Student: The target is an Fe-S cluster assembly protein from Enterobacterales. Its site is a largely hydrophobic patch formed by helix, strand and loop residues.

Target sequence: MKNDITKNIHYISTKHVSWNGLTLTDAAAQQILHLKNKDPNILGLKVTIKKSGCAGFTYLMDKVISLDDNILMYEHNGAKLFVPLYAMPFIDGTELDYVREGLNHMFKFNNPQAQHSCGCGESFSI

Starting minibinder, 66 residues: GEEEVRRTLAQGGDPYIVLLHRLTEIAMRGQFDRGRRFIRDVARVVDDPLAVRMLEFTLRRVEEFQ

How do they meet?

Tutor: All structures and outcomes here are computed predictions, with no lab measurement behind them. The binder's second and fourth helices cover target L85, Y86, P89 and F90, reaching target W19 on one side and target K51 and F57 on the other. Each candidate mutates the parent, meaning the best binder so far.

Student: Does Y16F with F65A leave binding intact?

Tutor: Yes, and predicted binding improves greatly, so this candidate becomes the parent. On helix 2, residue 16 sheds its hydroxyl, stays against target K51 and adds target F57. On helix 4, residue 65 trades packing on target V17 and W19 for a backbone hydrogen bond to target S18. Binder D48 gains a salt bridge to target K51, while binder T58 leaves target P89. Neither mutation can be credited alone.

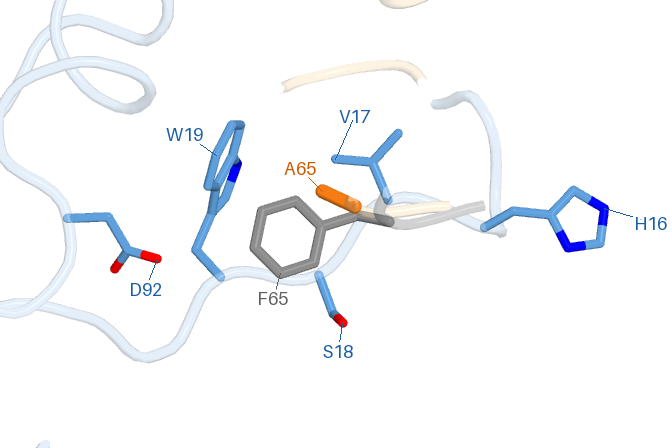
F65A near target H16, V17, S18, W19 and D92, with the old side chain gray, the new one orange and target residues blue. These views use one predicted model apiece and draw its polar contacts as dashes; a bond that most other predictions lack is treated as absent in the text.

Student: What does D41E do to the strength of the complex?

Tutor: Nothing notable is predicted, and the parent stays. Neither acidic side chain at this helix 3 position makes lasting contact with the target.

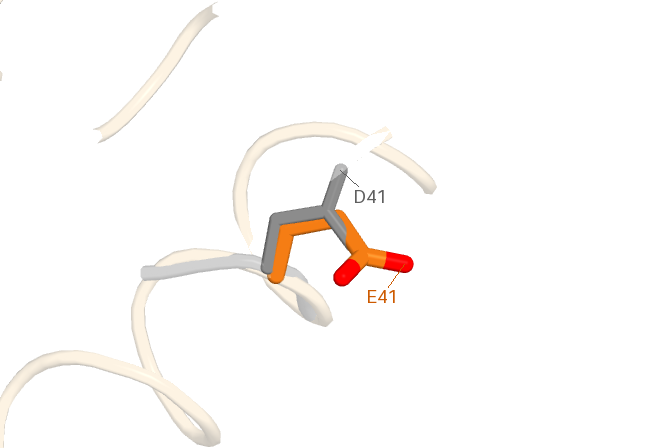
D41E, with no target residue near enough to draw.

Student: In which direction does L20Y push binding?

Tutor: Sharply downward in the prediction. The parent's leucine, on helix 2, sits against target Y86 and F90, whereas the tyrosine candidate cannot be placed reliably. A bulky ring with a polar tip may not fit there.

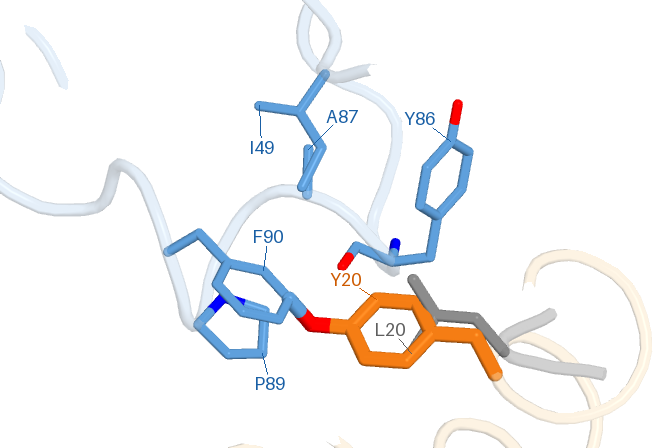
L20Y with target I49, Y86, A87, P89 and F90.

Student: Is M28K bad news for binding?

Tutor: Yes, predicted binding is weaker. This helix 2 residue leaves target V17 to touch and hydrogen-bond with target N70. Binder R61 loses its hydrogen bond to target Q113, although it and binder I17 gain packing. Perhaps a charge is unwelcome at this hydrophobic edge.

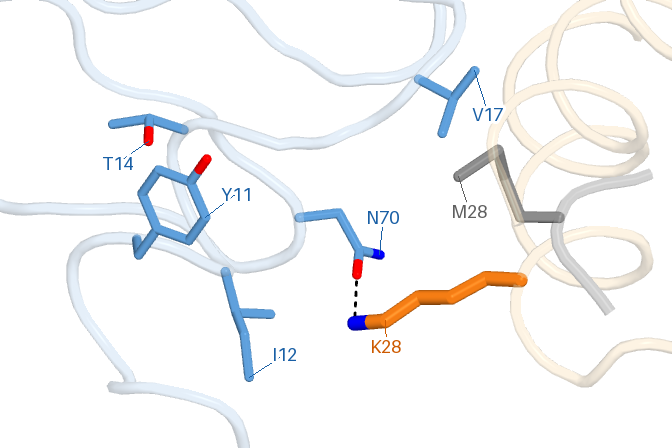
M28K with target Y11, I12, T14, V17 and N70.

Student: Would the binder bind better or worse after R61W?

Tutor: Far worse, by prediction. The arginine on helix 4 lies against target P89 and hydrogen-bonds to target Q113. With tryptophan, no dependable arrangement emerges. A rigid ring probably cannot replace a flexible stem ending in a polar group.

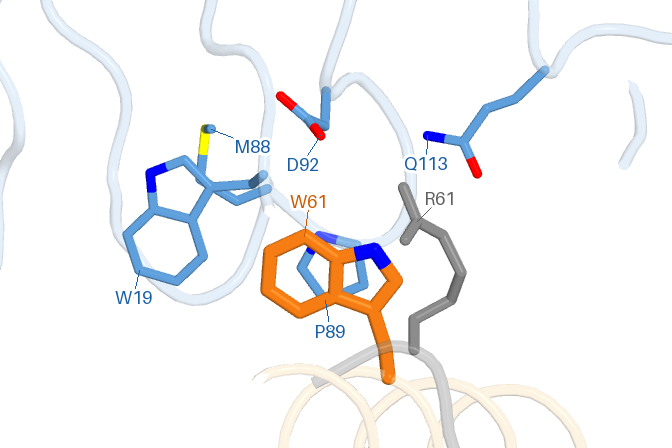
R61W with target W19, M88, P89, D92 and Q113.

Student: Predict the direction in which V62F shifts affinity.

Tutor: Upward; affinity is expected to rise, and this becomes the parent. Valine on helix 4 only grazes target V17, W19 and P89, while phenylalanine settles against target W19, L85 and P89, apparently filling spare hydrophobic space. Binder M28 also regains target L85, and binder T58 regains target P89.

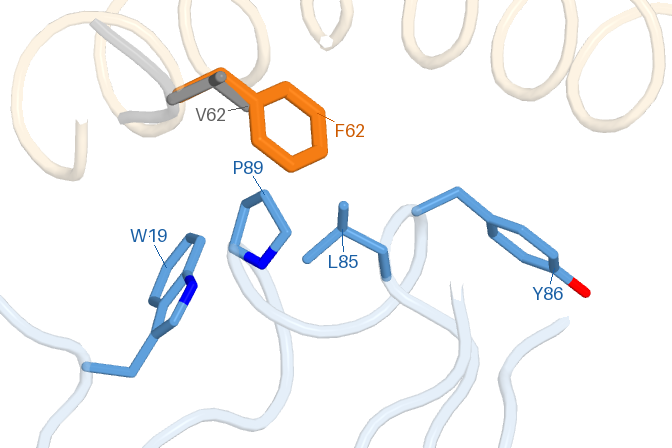
V62F with target W19, L85, Y86 and P89, the old binder laid onto the new pose.

Student: Does L20S with M54V leave binding intact?

Tutor: No, the pair badly impairs predicted binding. Residue 20 keeps target Y86 but loses target F90, while residue 54, on helix 4, still meets target F57 and F90. Binder T24 and L50 lose contacts, and binder F16 picks up target I49. Small, polar serine is the likelier cause, though the mutations are not separated.

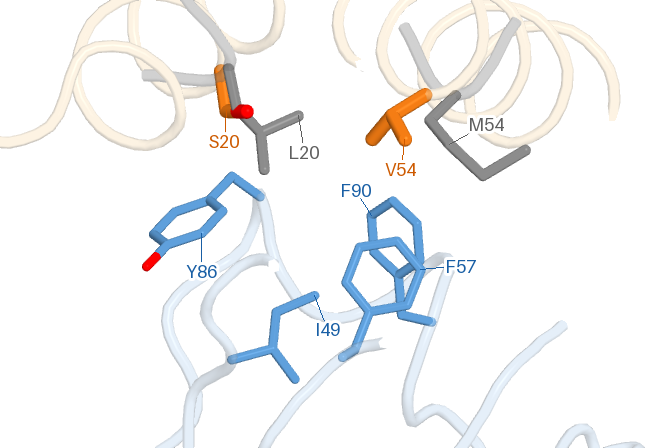
M54V and L20S with target I49, F57, Y86 and F90.

Student: What do F57S and A65I do to the strength of the complex?

Tutor: They weaken the modelled complex. Binder F57 covers target P89, F90 and I126, and serine holds none of them. Residue 65 meets target W19 either way. Elsewhere, binder L50 and R61 lose packing while binder D14 and I17 gain contacts. Losing the ring plausibly explains the drop, but isoleucine may contribute.

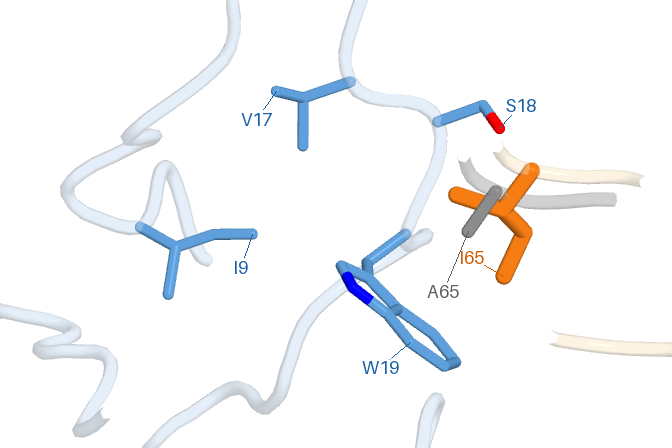
A65I with target I9, V17, S18 and W19.

Student: In which direction does L20Y with Q66R push binding?

Tutor: Steeply downward, as computed. Tyrosine retains target F90 but loses target Y86, and binder L50 and T58 lose their packing. The binder's last residue merely brushes target V17 instead of K15. Since L20Y alone also fares badly, it is probably responsible.

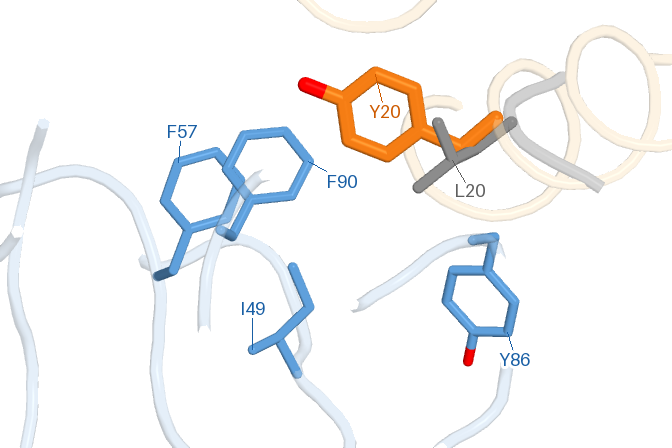
L20Y with target I49, F57, Y86 and F90.

Student: Is L20F bad news for binding?

Tutor: Yes, very bad news in the prediction. Phenylalanine touches target Y86 and F90 just as leucine does, so the contacts don't explain it. With no hydroxyl to blame, I suspect the ring's size or flat shape.

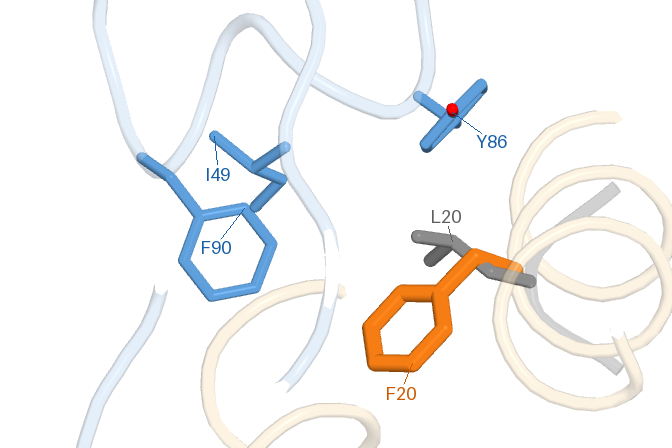
L20F with target I49, Y86 and F90.

Student: Would the binder bind better or worse after T58A?

Tutor: It is predicted to bind better, and the mutation joins the parent. Threonine on helix 4 rests on target P89; alanine reaches both target P89 and F90. A small, nonpolar side chain may let the helix sit closer, and alanine also favors helices.

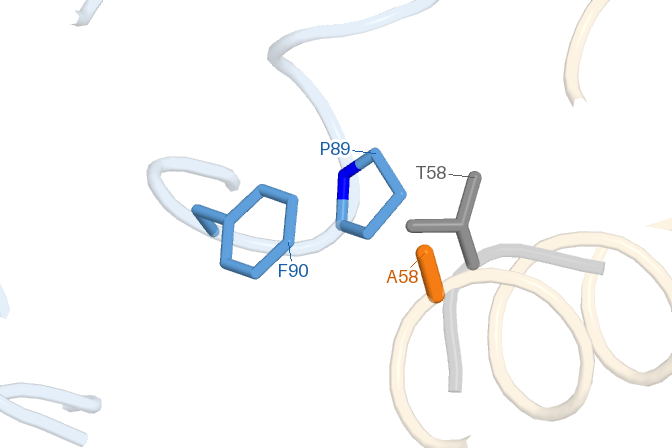
T58A with target P89 and F90.

Student: Predict how L50I with M54S shifts affinity.

Tutor: In neither direction; expected affinity is about the same, so the parent stays. Residue 50, on helix 4, swaps a faint touch on target A55 for one on target K51. Residue 54 loses target F57 but keeps target F90, suggesting that methionine's length is dispensable.

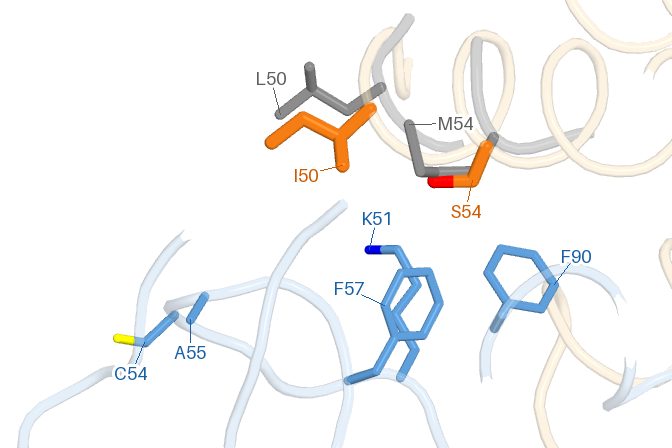
M54S and L50I with target K51, C54, A55, F57 and F90.

Student: Does H21R leave binding intact?

Tutor: Yes, predicted binding is essentially untouched, and the mutation is not kept. Either side chain on helix 2 can lie against target Y86. Binder I17 adds target I49 without evident benefit.

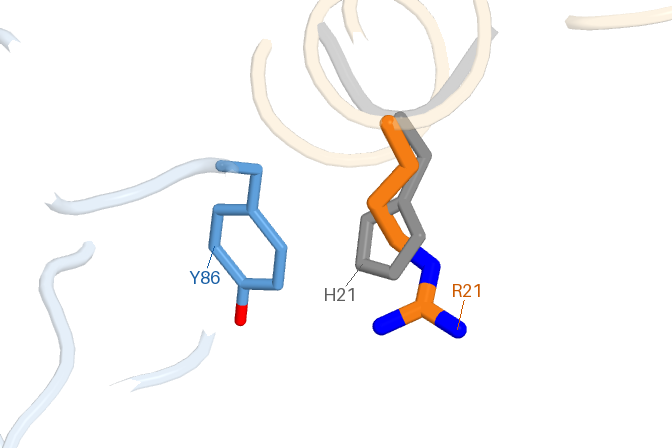
H21R with target Y86.

Student: What does M28T do to the strength of the complex?

Tutor: Nothing notable in the prediction, so the parent stands. Methionine presses on target L85, which threonine scarcely reaches. That packing seems optional, which suggests that the trouble with M28K comes from lysine itself.

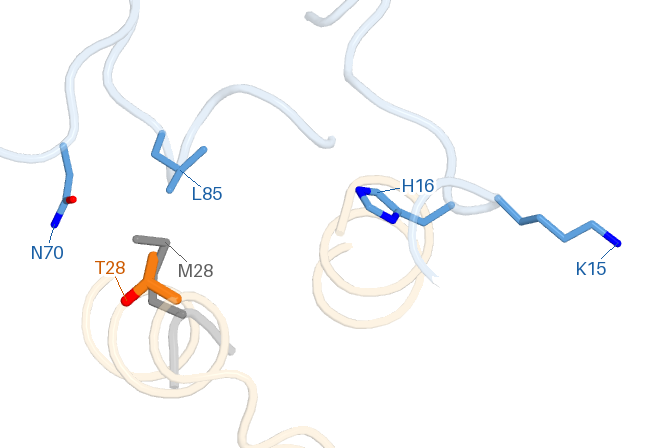
M28T with target K15, H16, N70 and L85.

Student: In which direction does M54K with Q66Y push binding?

Tutor: Nowhere; computed binding stays put, as does the parent. Lysine keeps the contacts with target F57 and F90, presumably through its hydrocarbon stem, and adds a hydrogen bond to the backbone of target A55. Residue 66 has no lasting contact in either form.

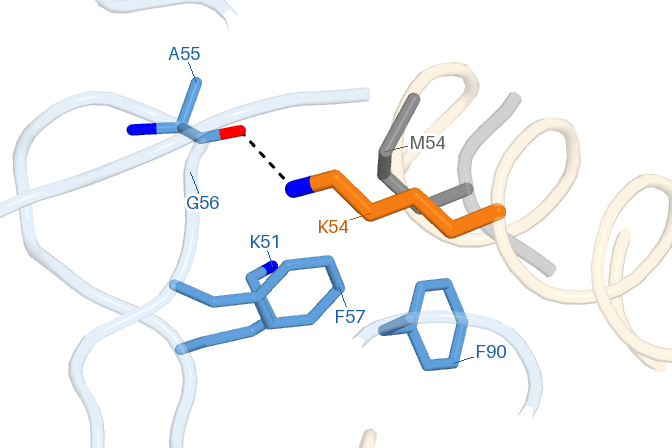
M54K with target K51, A55, G56, F57 and F90.

Student: Is L20P bad news for binding?

Tutor: Yes, predicted binding falls a long way. Proline keeps target Y86 but loses target F90, and binder R61 comes away from target W19. Proline is shorter than leucine and lacks a backbone amide hydrogen, so it may also distort helix 2.

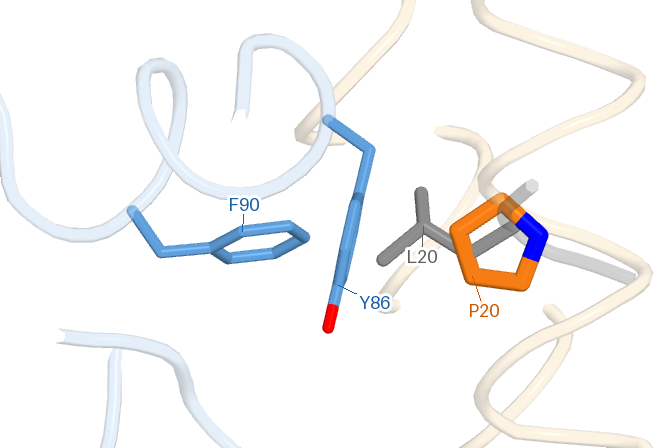
L20P with target Y86 and F90.

Student: Would the binder bind better or worse after E64L?

Tutor: Neither; modelled binding is similar, and the parent remains. Glutamate on helix 4 has no stable target partner, and leucine only skims target V17. Binder A65 loses its backbone hydrogen bond to target S18 at no apparent cost.

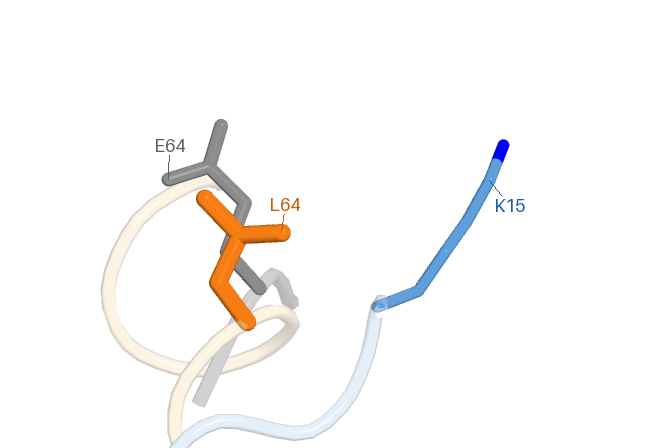
E64L with target K15.

Student: Predict the direction in which F16Q shifts affinity.

Tutor: Downward; affinity is expected to drop. Phenylalanine touches target K51, F57 and F90, and glutamine keeps only the first. Binder I17 gains target I49, and binder A65 loses its bond to target S18. A polar amide probably suits the two target rings less well than another ring does.

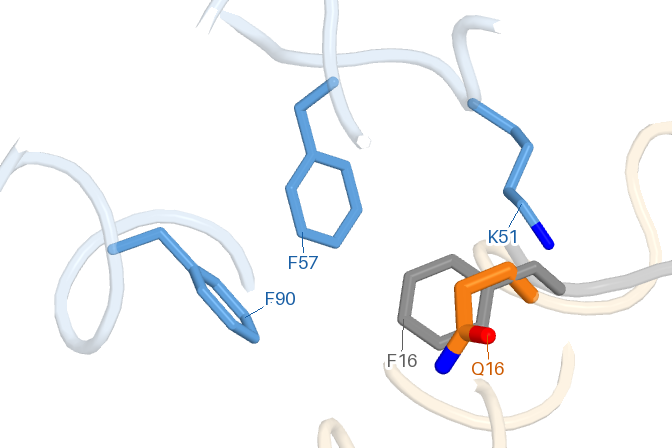
F16Q with target K51, F57 and F90.

Student: Which candidate ranks highest overall?

Tutor: The one carrying Y16F, T58A, V62F and F65A. It is predicted to bind far better than the start, with a confidently modelled interface.

Its sequence: GEEEVRRTLAQGGDPFIVLLHRLTEIAMRGQFDRGRRFIRDVARVVDDPLAVRMLEFALRRFEEAQ

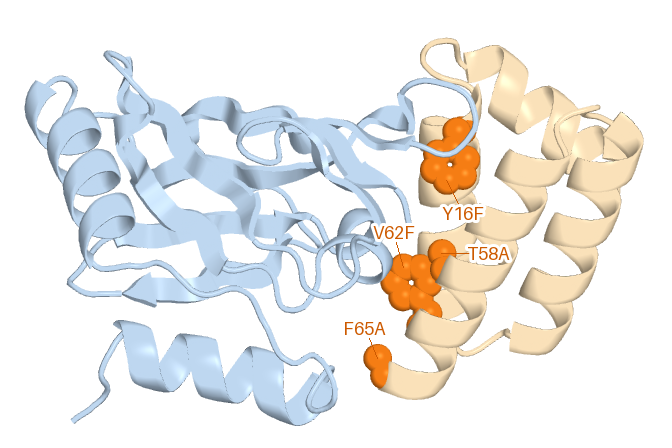
The whole final complex, target pale blue and binder pale orange, with side chains that differ from the start as orange spheres.

Student: What does this target want from a binder?

Tutor: The predictions favor closely fitted hydrophobic cover over target L85, Y86, P89 and F90. On binder helix 2, that means leucine at 20 and phenylalanine at 16, with I17, H21 and T24 lining target Y86. On binder helix 4, they favor small alanine at 58, phenylalanine at 62 against target W19, and probably phenylalanine at 57. Binder R61 supplies the polar anchor, engaging target D92, Q113 and the backbone of target P89, while binder D48 pairs with target K51. Alanine at binder position 65 fits, though its own contribution is unresolved.

Binder positions 21, 41, 50, 54, 64 and 66 each tolerate some change, as does 28 with threonine. The predictions argue against aromatic rings or proline at binder position 20, glutamine at 16, lysine at 28, tryptophan at 61, and probably serine at 20 or 57.